A threonine in a β-strand sits at the heart of this binding site, offering both its backbone and its hydroxyl group to a partner. It belongs to our target, a ThuA-like domain-containing protein from Actinomycetes, and the binder is a nanobody. Every structure and binding outcome here is a computed prediction, with nothing measured at the bench.

Target: MTHTHPQTQSAVSSTSAPAPRLPRTALLHTASGYQLSALADPALTPHQIETVYLPDLEPGGLDAFDIVIVADREHPGLLARRAADIWAVAERGGVLVIFGENAAHEWVPGITWEARPTNFWWWRTGEDHGMRIRNLDDQVWPYFTKRAMIWHHHGIFQPPVGAIPLVTVEENGVEVGATTYIDRVSTPGEIFMTTMDPVFHHGAGFMPGATQLLCQTLRWAEDRAIARIASGQLAP

Starting nanobody: QVQLVESGGALVQPGGSLRLSCAASGFTSPPILARWYRQAPGKEREWVAGMSLLNGEPSYEDSVKGRFTISRDDARNTVYLQMNSLKPEDTAVYYCNVQSLHSYWGQGTQVTVSS

The two are predicted to dock like this:
Amino acid sequence: MTHTHPQTQSAVSSTSAPAPRLPRTALLHTASGYQLSALADPALTPHQIETVYLPDLEPGGLDAFDIVIVADREHPGLLARRAADIWAVAERGGVLVIFGENAAHEWVPGITWEARPTNFWWWRTGEDHGMRIRNLDDQVWPYFTKRAMIWHHHGIFQPPVGAIPLVTVEENGVEVGATTYIDRVSTPGEIFMTTMDPVFHHGAGFMPGATQLLCQTLRWAEDRAIARIASGQLAP
Amino acid sequence: QVQLVESGGALVQPGGSLRLSCAASGFTSPPILARWYRQAPGKEREWVAGMSLLNGEPSYEDSVKGRFTISRDDARNTVYLQMNSLKPEDTAVYYCNVQSLHSYWGQGTQVTVSS
Repeated sequence: MTHTHPQTQSAVSSTSAPAPRLPRTALLHTASGYQLSALADPALTPHQIETVYLPDLEPGGLDAFDIVIVADREHPGLLARRAADIWAVAERGGVLVIFGENAAHEWVPGITWEARPTNFWWWRTGEDHGMRIRNLDDQVWPYFTKRAMIWHHHGIFQPPVGAIPLVTVEENGVEVGATTYIDRVSTPGEIFMTTMDPVFHHGAGFMPGATQLLCQTLRWAEDRAIARIASGQLAP
Repeated sequence: QVQLVESGGALVQPGGSLRLSCAASGFTSPPILARWYRQAPGKEREWVAGMSLLNGEPSYEDSVKGRFTISRDDARNTVYLQMNSLKPEDTAVYYCNVQSLHSYWGQGTQVTVSS
């Protein structure tokens, strides 16, 4: 308390506001070799990630977390069994991240998913992959690079009405869906949904786009949760 | 019942050294990542150092690079933080965090650097 201030401003004390609490982050995983390899990477140590082994998750076991990240390539039946707990983080104003290859359309309300042939070779052939960056004025974009958001995908979502597509797919001049979107309308919280599987590709070996997506998502989610705690959108 | 027990916190003079220990017991799956955090009075908890327990690769917060070293002894299931050239701003409760299938926290150990 080194600040000098005028006495005339208000009846409110000039004491500093308490620092907002730090958000807690759960990363749900099924202990595949690639998931464990990715989670053990020291590049992740600055992020306050708490691992939660999905088969051990009990009802209410996510209640203390402000951020829930569903790692890619989980077992859909295990996700469905705990879908209410996973969704509840967003219902209480938190941040929910769902990575791809999770059959999310089977356990997330209000979306559909359609398989598409995966184009692994567009960067080599020079063909139009059809992916389009959208809504560049959204607050999410300072956290993400094009390299993180544009690589291969296995399908597309039809996002919930009012969700904000970040990457859409165009086929023959027609937008057919999204690979990545932000949903701020289905719950009081924020839901980052993508068809991409960065935990798998980060853990399987060096792939700069996948590594960028994983790390950039963590930084974005942490900052969003901090802001939501500070604004009262998450309990103090 | 996983337990993490930190020890080694003490009162030391500026420029001094301490070694903190985090003794782990009760793990049914191998730990994969260890971290040290610290929390000074009235401040947010902050990350200090971490280590992959799969390959031994460490990482450090900028203000402690060159002064602190994280290490491990697998035979004792213990992670260490060697703290050299201690400064008054290093005064905090130091917490161990260990990731396995789940993440676990120790109770903390007090480090006080005071002239």

Numbering runs sequentially along each chain, without an antibody scheme. That threonine is target T51, and the nanobody's CDR3 loop lies along its strand. CDR1 and CDR2 face the largely helical stretch from target L36 to P46. Each mutant is compared with the baseline, the best design so far.

## I32P/G50D

What happens if CDR1 takes a proline and CDR2 an aspartate, as I32P/G50D? Computed binding goes down sharply. Binder I32 rests against target L39 and A40, while binder G50 grazes target T45. The mutant cannot be placed reliably on the target. Proline may distort the loop, or aspartate may not fit where glycine does, but we cannot separate the two. The baseline stays.

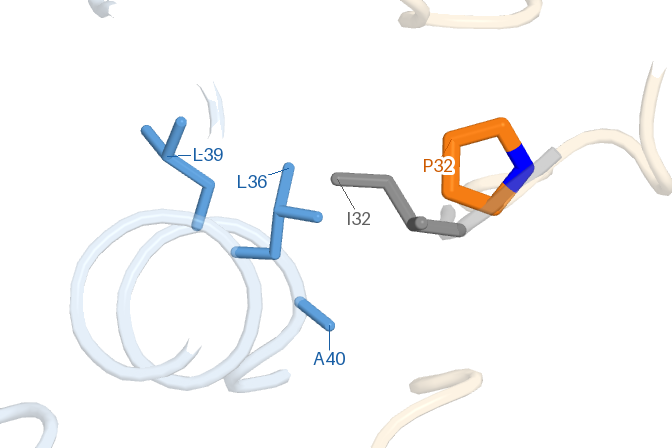
I32P laid onto the baseline pose near target L36, L39 and A40, with the old side chain gray, the new one orange and target residues blue. Dashes in these pictures mark polar contacts in a single prediction; a bond that most other predictions lack is treated as absent in the text.

## L54P/Q99R

How does the nanobody fare with L54P in CDR2 and Q99R in CDR3? It is predicted to bind far more weakly. In the baseline, binder L54 leans on target A40, and binder Q99 lies against target T51 while hydrogen-bonding to the backbone of I49. No dependable pose emerges for the mutant. Either a constrained CDR2 or a longer, charged side chain beside the strand could be responsible.

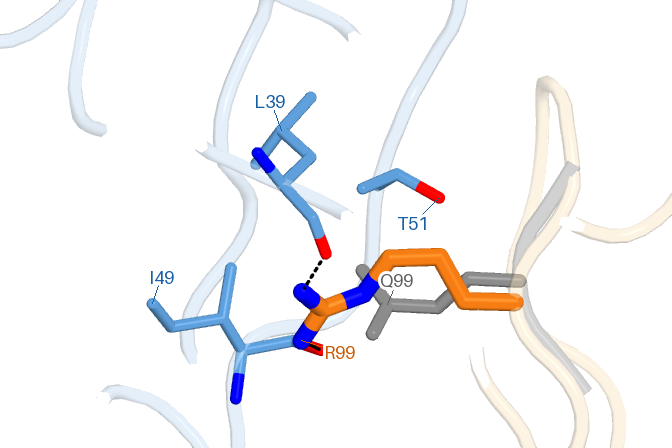
Q99R beside target L39, I49 and T51.

## S103D

What does a single CDR3 mutation, S103D, do? The predicted effect is strongly negative. Binder S103 sits against target E50 and hydrogen-bonds to target T51 through both backbone and hydroxyl. With aspartate, the binder's placement becomes uncertain. A carboxylate cannot donate a hydrogen bond as serine does, and it brings negative charge next to E50, both plausible costs.

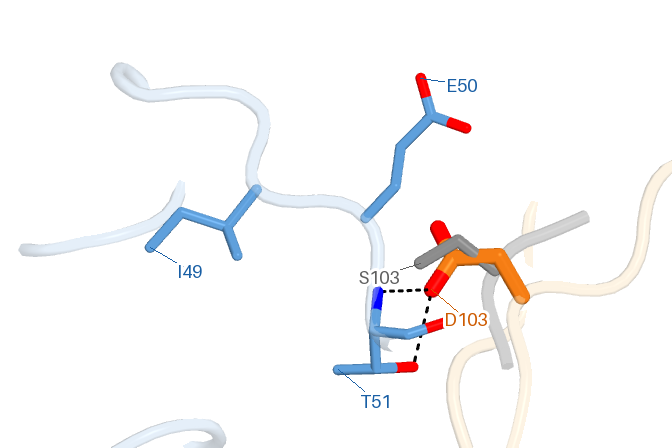
S103D with target I49, E50 and T51.

## P30S/H102R

Suppose we combine P30S in CDR1 with H102R in CDR3: which way does it go? This is a much poorer predicted binder. Binder P30 has no lasting contact, but binder H102 nestles against target V52 and Y53 and hydrogen-bonds to D56 and, through its backbone, T51. Arginine might seem a natural partner for D56, yet the mutant finds no convincing pose. It may be too long, or losing proline may loosen CDR1.

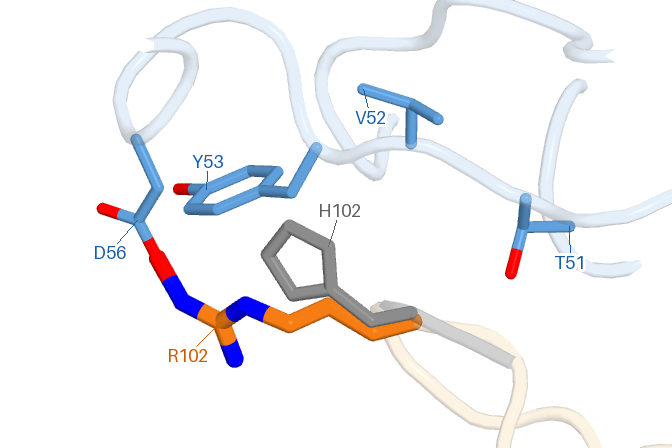
H102R among target T51, V52, Y53 and D56.

## G50T/M51E

And two neighbours in CDR2, G50T/M51E? Together they are expected to hurt badly. Both original residues only brush target T45, and the mutant has no trustworthy pose, so the contacts explain little. This methionine's position usually points into a nanobody's core, where a glutamate could disturb the fold that supports the loop.

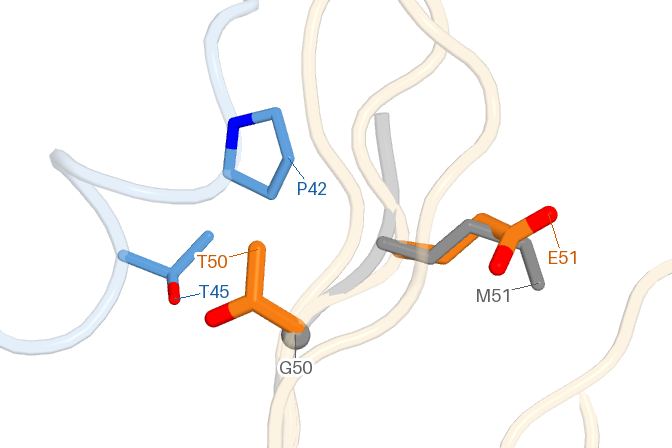
G50T/M51E laid onto the baseline pose near target P42 and T45.

## I32Y/S100D

What would you expect from I32Y/S100D, an aromatic ring in CDR1 and an acid in CDR3? Computed binding drops steeply. Binder I32 covers target L39 and A40, and the backbone of binder S100 hydrogen-bonds to target T51. The mutant's contacts are too uncertain to read. Tyrosine may crowd the small hydrophobic patch, or aspartate may unsettle CDR3.

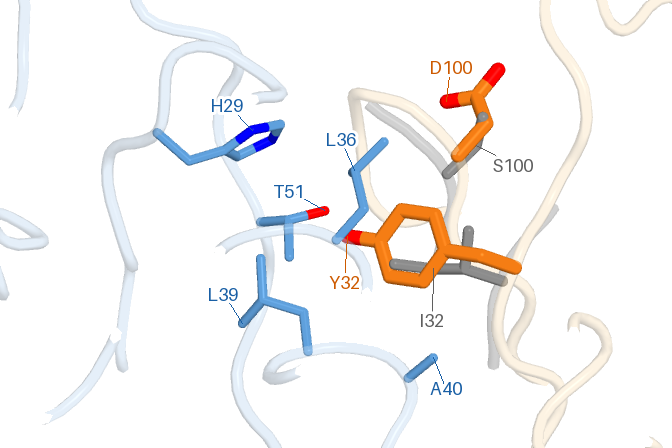
I32Y/S100D with target H29, L36, L39, A40 and T51.

## E57D/S103I

Where does E57D/S103I take us, shortening a CDR2 acid and making CDR3 more hydrophobic? To much weaker predicted binding. Binder E57 lies against target P42, and binder S103 is the hydrogen-bond partner of target T51. No clear pose survives. Isoleucine is branched and has no hydroxyl, which makes it a suspect, though E57D may contribute.

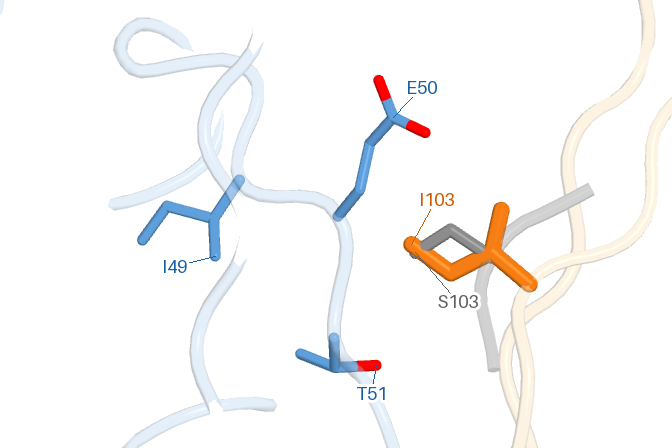
S103I next to target I49, E50 and T51.

## S103W

What about tryptophan at that CDR3 position, S103W, alone? It is expected to hurt a great deal. The ring could in principle spread across the strand around target E50 and T51, but the mutant settles into no reliable pose. Acidic, branched and aromatic replacements have now all appeared in far poorer predicted binders, suggesting that this spot suits a small hydroxyl-bearing side chain.

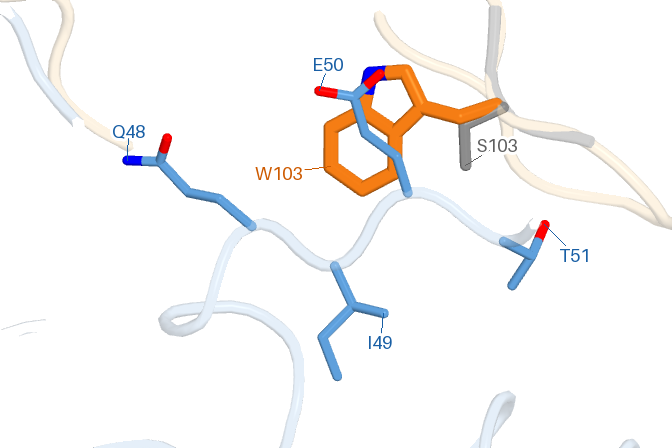
S103W alongside target Q48, I49, E50 and T51.

## S52D/S100R

What if serines in CDR2 and CDR3 become charged, as S52D/S100R? The predicted effect is negative, and large. Binder S52 hydrogen-bonds to the backbone of target A40, whereas binder S100 reaches target T51 with its own backbone. The mutant cannot be positioned with confidence. Aspartate would be a poor partner for a backbone carbonyl, but arginine's bulk could matter too. The starting nanobody is still our baseline.

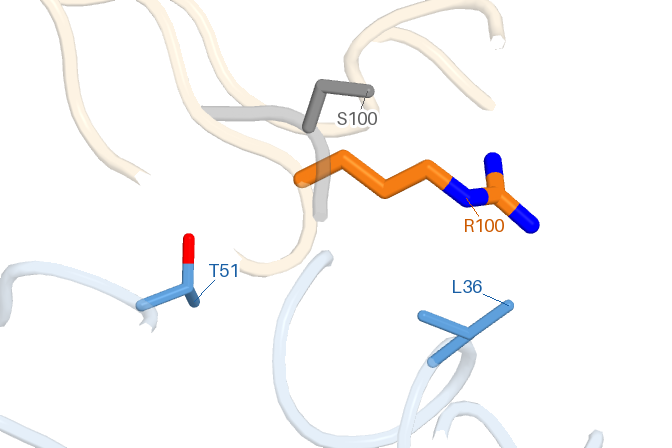
S100R laid onto the baseline pose near target L36 and T51.

## S29F

How does a phenylalanine in CDR1, S29F, change things? The mutant is predicted to bind more tightly. Binder S29 makes no consistent contact, whereas F29 reaches target L36 on a helix. Covering a leucine with a nonpolar ring is the likely benefit. In CDR3, the backbone of L101 also gains a hydrogen bond to target T51. S29F joins the baseline.

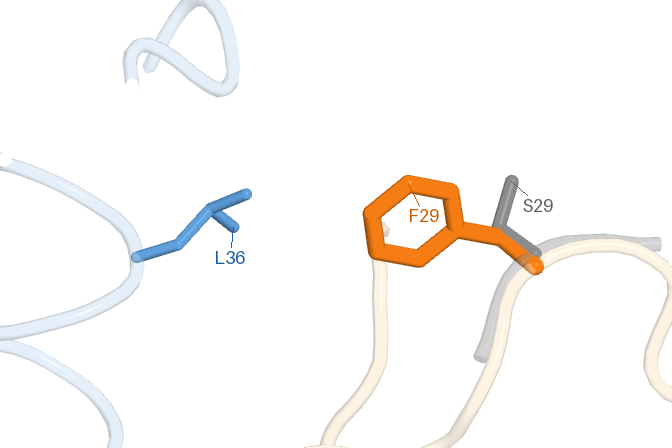
S29F and target L36.

## S100G/Y104F

What follows from removing two CDR3 hydroxyls with S100G/Y104F? Computed binding is about the same. Binder G100 keeps the backbone hydrogen bond to target T51, which needs no side chain, and neither ring at binder position 104 engages the target steadily. Binder R35 adds a hydrogen bond to the backbone of target I49, and binder S52 meets target P42, without a net gain. Neither mutation is kept.

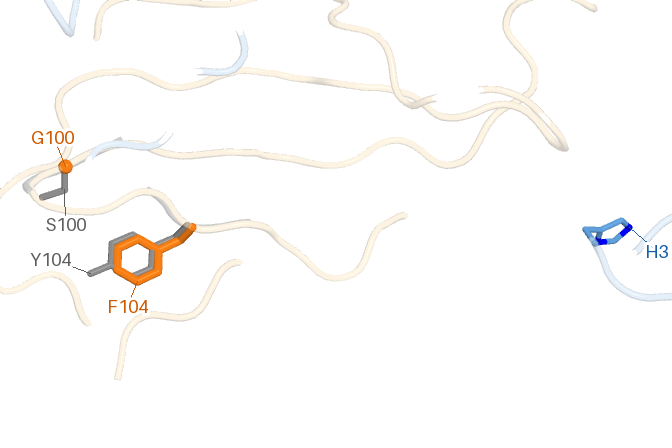
S100G/Y104F with target H3.

## F29D

Back in CDR1, what does F29D do? It gives a far poorer predicted binder. The ring that covers target L36 is gone, and the pose becomes unreliable. Since the original serine holds a pose without that contact, lost packing is probably not the whole story. A charge near the hydrophobic helix face may carry its own penalty. F29 stays.

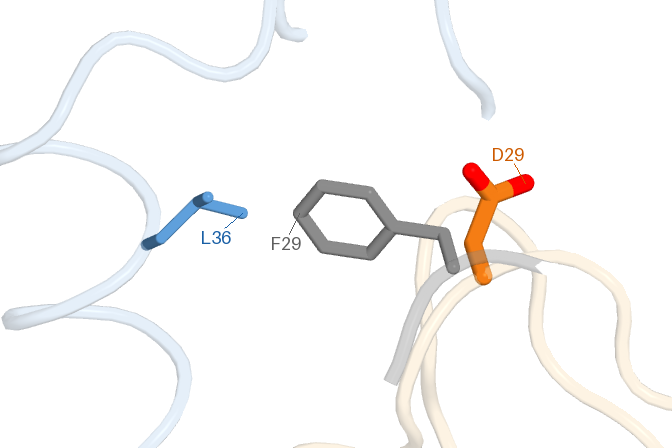
F29D beside target L36.

## R35Y

What comes of trading charge for a ring at the end of CDR1, with R35Y? Computed binding goes up. Binder R35 lies on target T45 and hydrogen-bonds to the backbones of T45 and H47. Y35 rests on target T45 and Q48 and bonds to the backbone of I49, so tyrosine seems to offer a useful flat surface with a polar tip.

The neighbours adjust too. Binder Y37 gains a hydrogen bond to target Q48, which binder W47 now also contacts. Binder E44 moves from target L22 to R21, and binder L33 loses its packing against target A40 and T45. R35Y is carried forward.

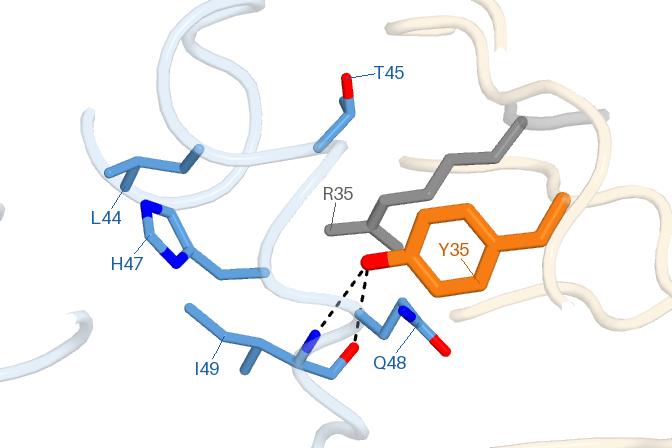
R35Y with target L44, T45, H47, Q48 and I49.

## N55T/H102N

How do N55T in CDR2 and H102N in CDR3 work out together? Their predicted effect is positive. Binder N55 sits against target P42, which T55 only skims. Binder N102 gives up histidine's packing against target Y53 and D56, keeps the hydrogen bonds to T51 and D56, and adds one to the backbone of Y53. Binder W105 also gains a hydrogen bond to target E50. The compact amide may suit the strand better, but neither mutation is tested alone. Both enter the baseline.

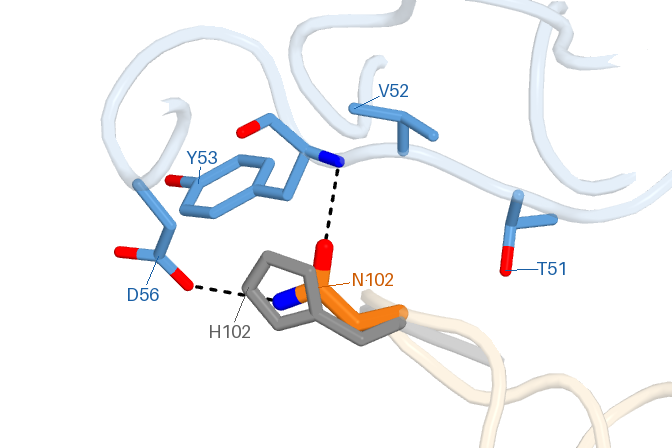
H102N among target T51, V52, Y53 and D56.

## E57K

What does reversing a CDR2 charge with E57K bring? Predicted binding is essentially unchanged. Glutamate and lysine both lie against target P42, presumably using the nonpolar stem that each carries, so the charge at the tip seems to matter little. The baseline keeps E57.

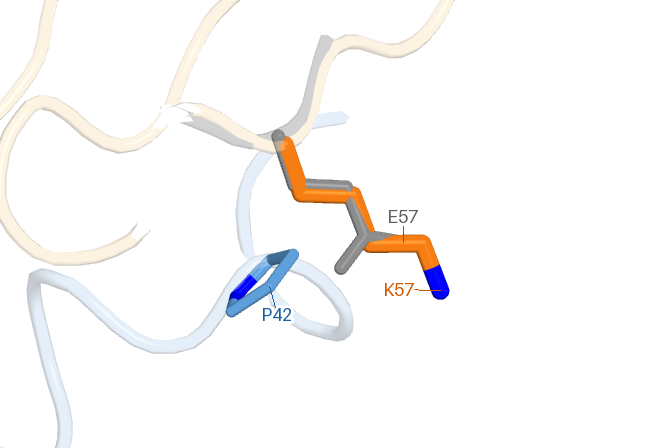
E57K beside target P42.

## L33Q/E57K

And if that reversal comes with a CDR1 glutamine, as L33Q/E57K? The pair is expected to help. Binder L33 by now only grazes target L39, A40, T45 and I49. Q33 hydrogen-bonds to the backbones of target L39, A40 and D41, and both bonds to and rests on T45. Binder K57 stays against target P42, while binder I32 and W105 gain packing with target A40 and E50, respectively.

Because E57K alone is neutral, the credit probably belongs to glutamine, whose amide can satisfy polar groups that leucine cannot. Both mutations are kept.

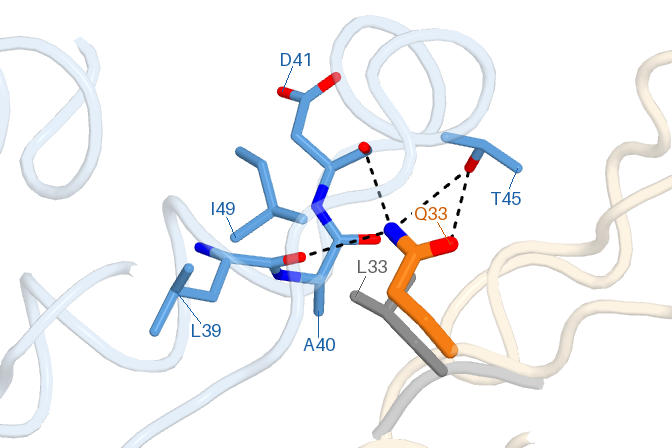
L33Q with target L39, A40, D41, T45 and I49.

## Q33L/Y35R

What happens when Q33L/Y35R restores two original CDR1 residues in this setting? The mutant is predicted to bind much more weakly. Binder L33 merely brushes target L39, A40 and T45, without glutamine's hydrogen bonds. Binder R35 still bonds to the backbone of target I49, but lies on T45 where tyrosine covers Q48 and I49. The pose shifts, and binder E44, W47 and T55 lose their packing against target R21, Q48 and P42, respectively. New contacts elsewhere apparently do not compensate, and the baseline stands.

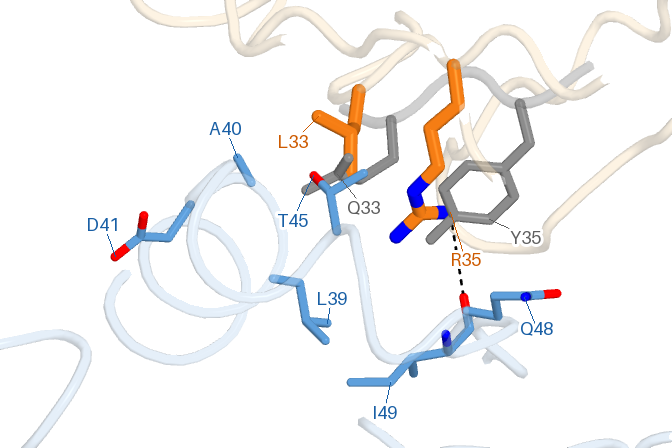
Q33L/Y35R with target L39, A40, D41, T45, Q48 and I49.

## What this target wants

The best design carries S29F/L33Q/R35Y/N55T/E57K/H102N. It is a far better predicted binder than the start, with a confidently modelled interface.

Final nanobody: QVQLVESGGALVQPGGSLRLSCAASGFTFPPIQAYWYRQAPGKEREWVAGMSLLTGKPSYEDSVKGRFTISRDDARNTVYLQMNSLKPEDTAVYYCNVQSLNSYWGQGTQVTVSS

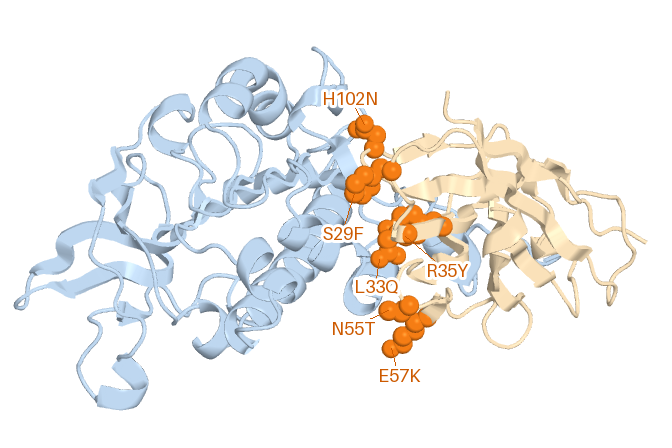
The final complex, with the target pale blue, the binder pale orange and side chains that differ from the start as orange spheres.

Along the target strand from E50 to Y53, the predictions favor close backbone pairing with binder residues 99 to 103, centred on target T51. They favor serine at binder position 103 and a compact polar residue, such as asparagine, at 102 to reach target D56. Position 100 works through its backbone and accepts serine or glycine.

On the helical side, they favor nonpolar binder residues at 29, 32 and 54 over target L36, L39 and A40. Where the target offers backbone, they favor neutral hydrogen-bonding groups: glutamine at binder position 33, tyrosine at 35 and serine at 52. Position 57 accepts a long side chain of either charge against target P42.

The predictions argue against an acid at binder position 29, and against an acid or bulk at 103. Prolines at 32 and 54, and new charges at 50 to 52, 99, 100 or 102, also call for caution, though each appears only alongside another mutation.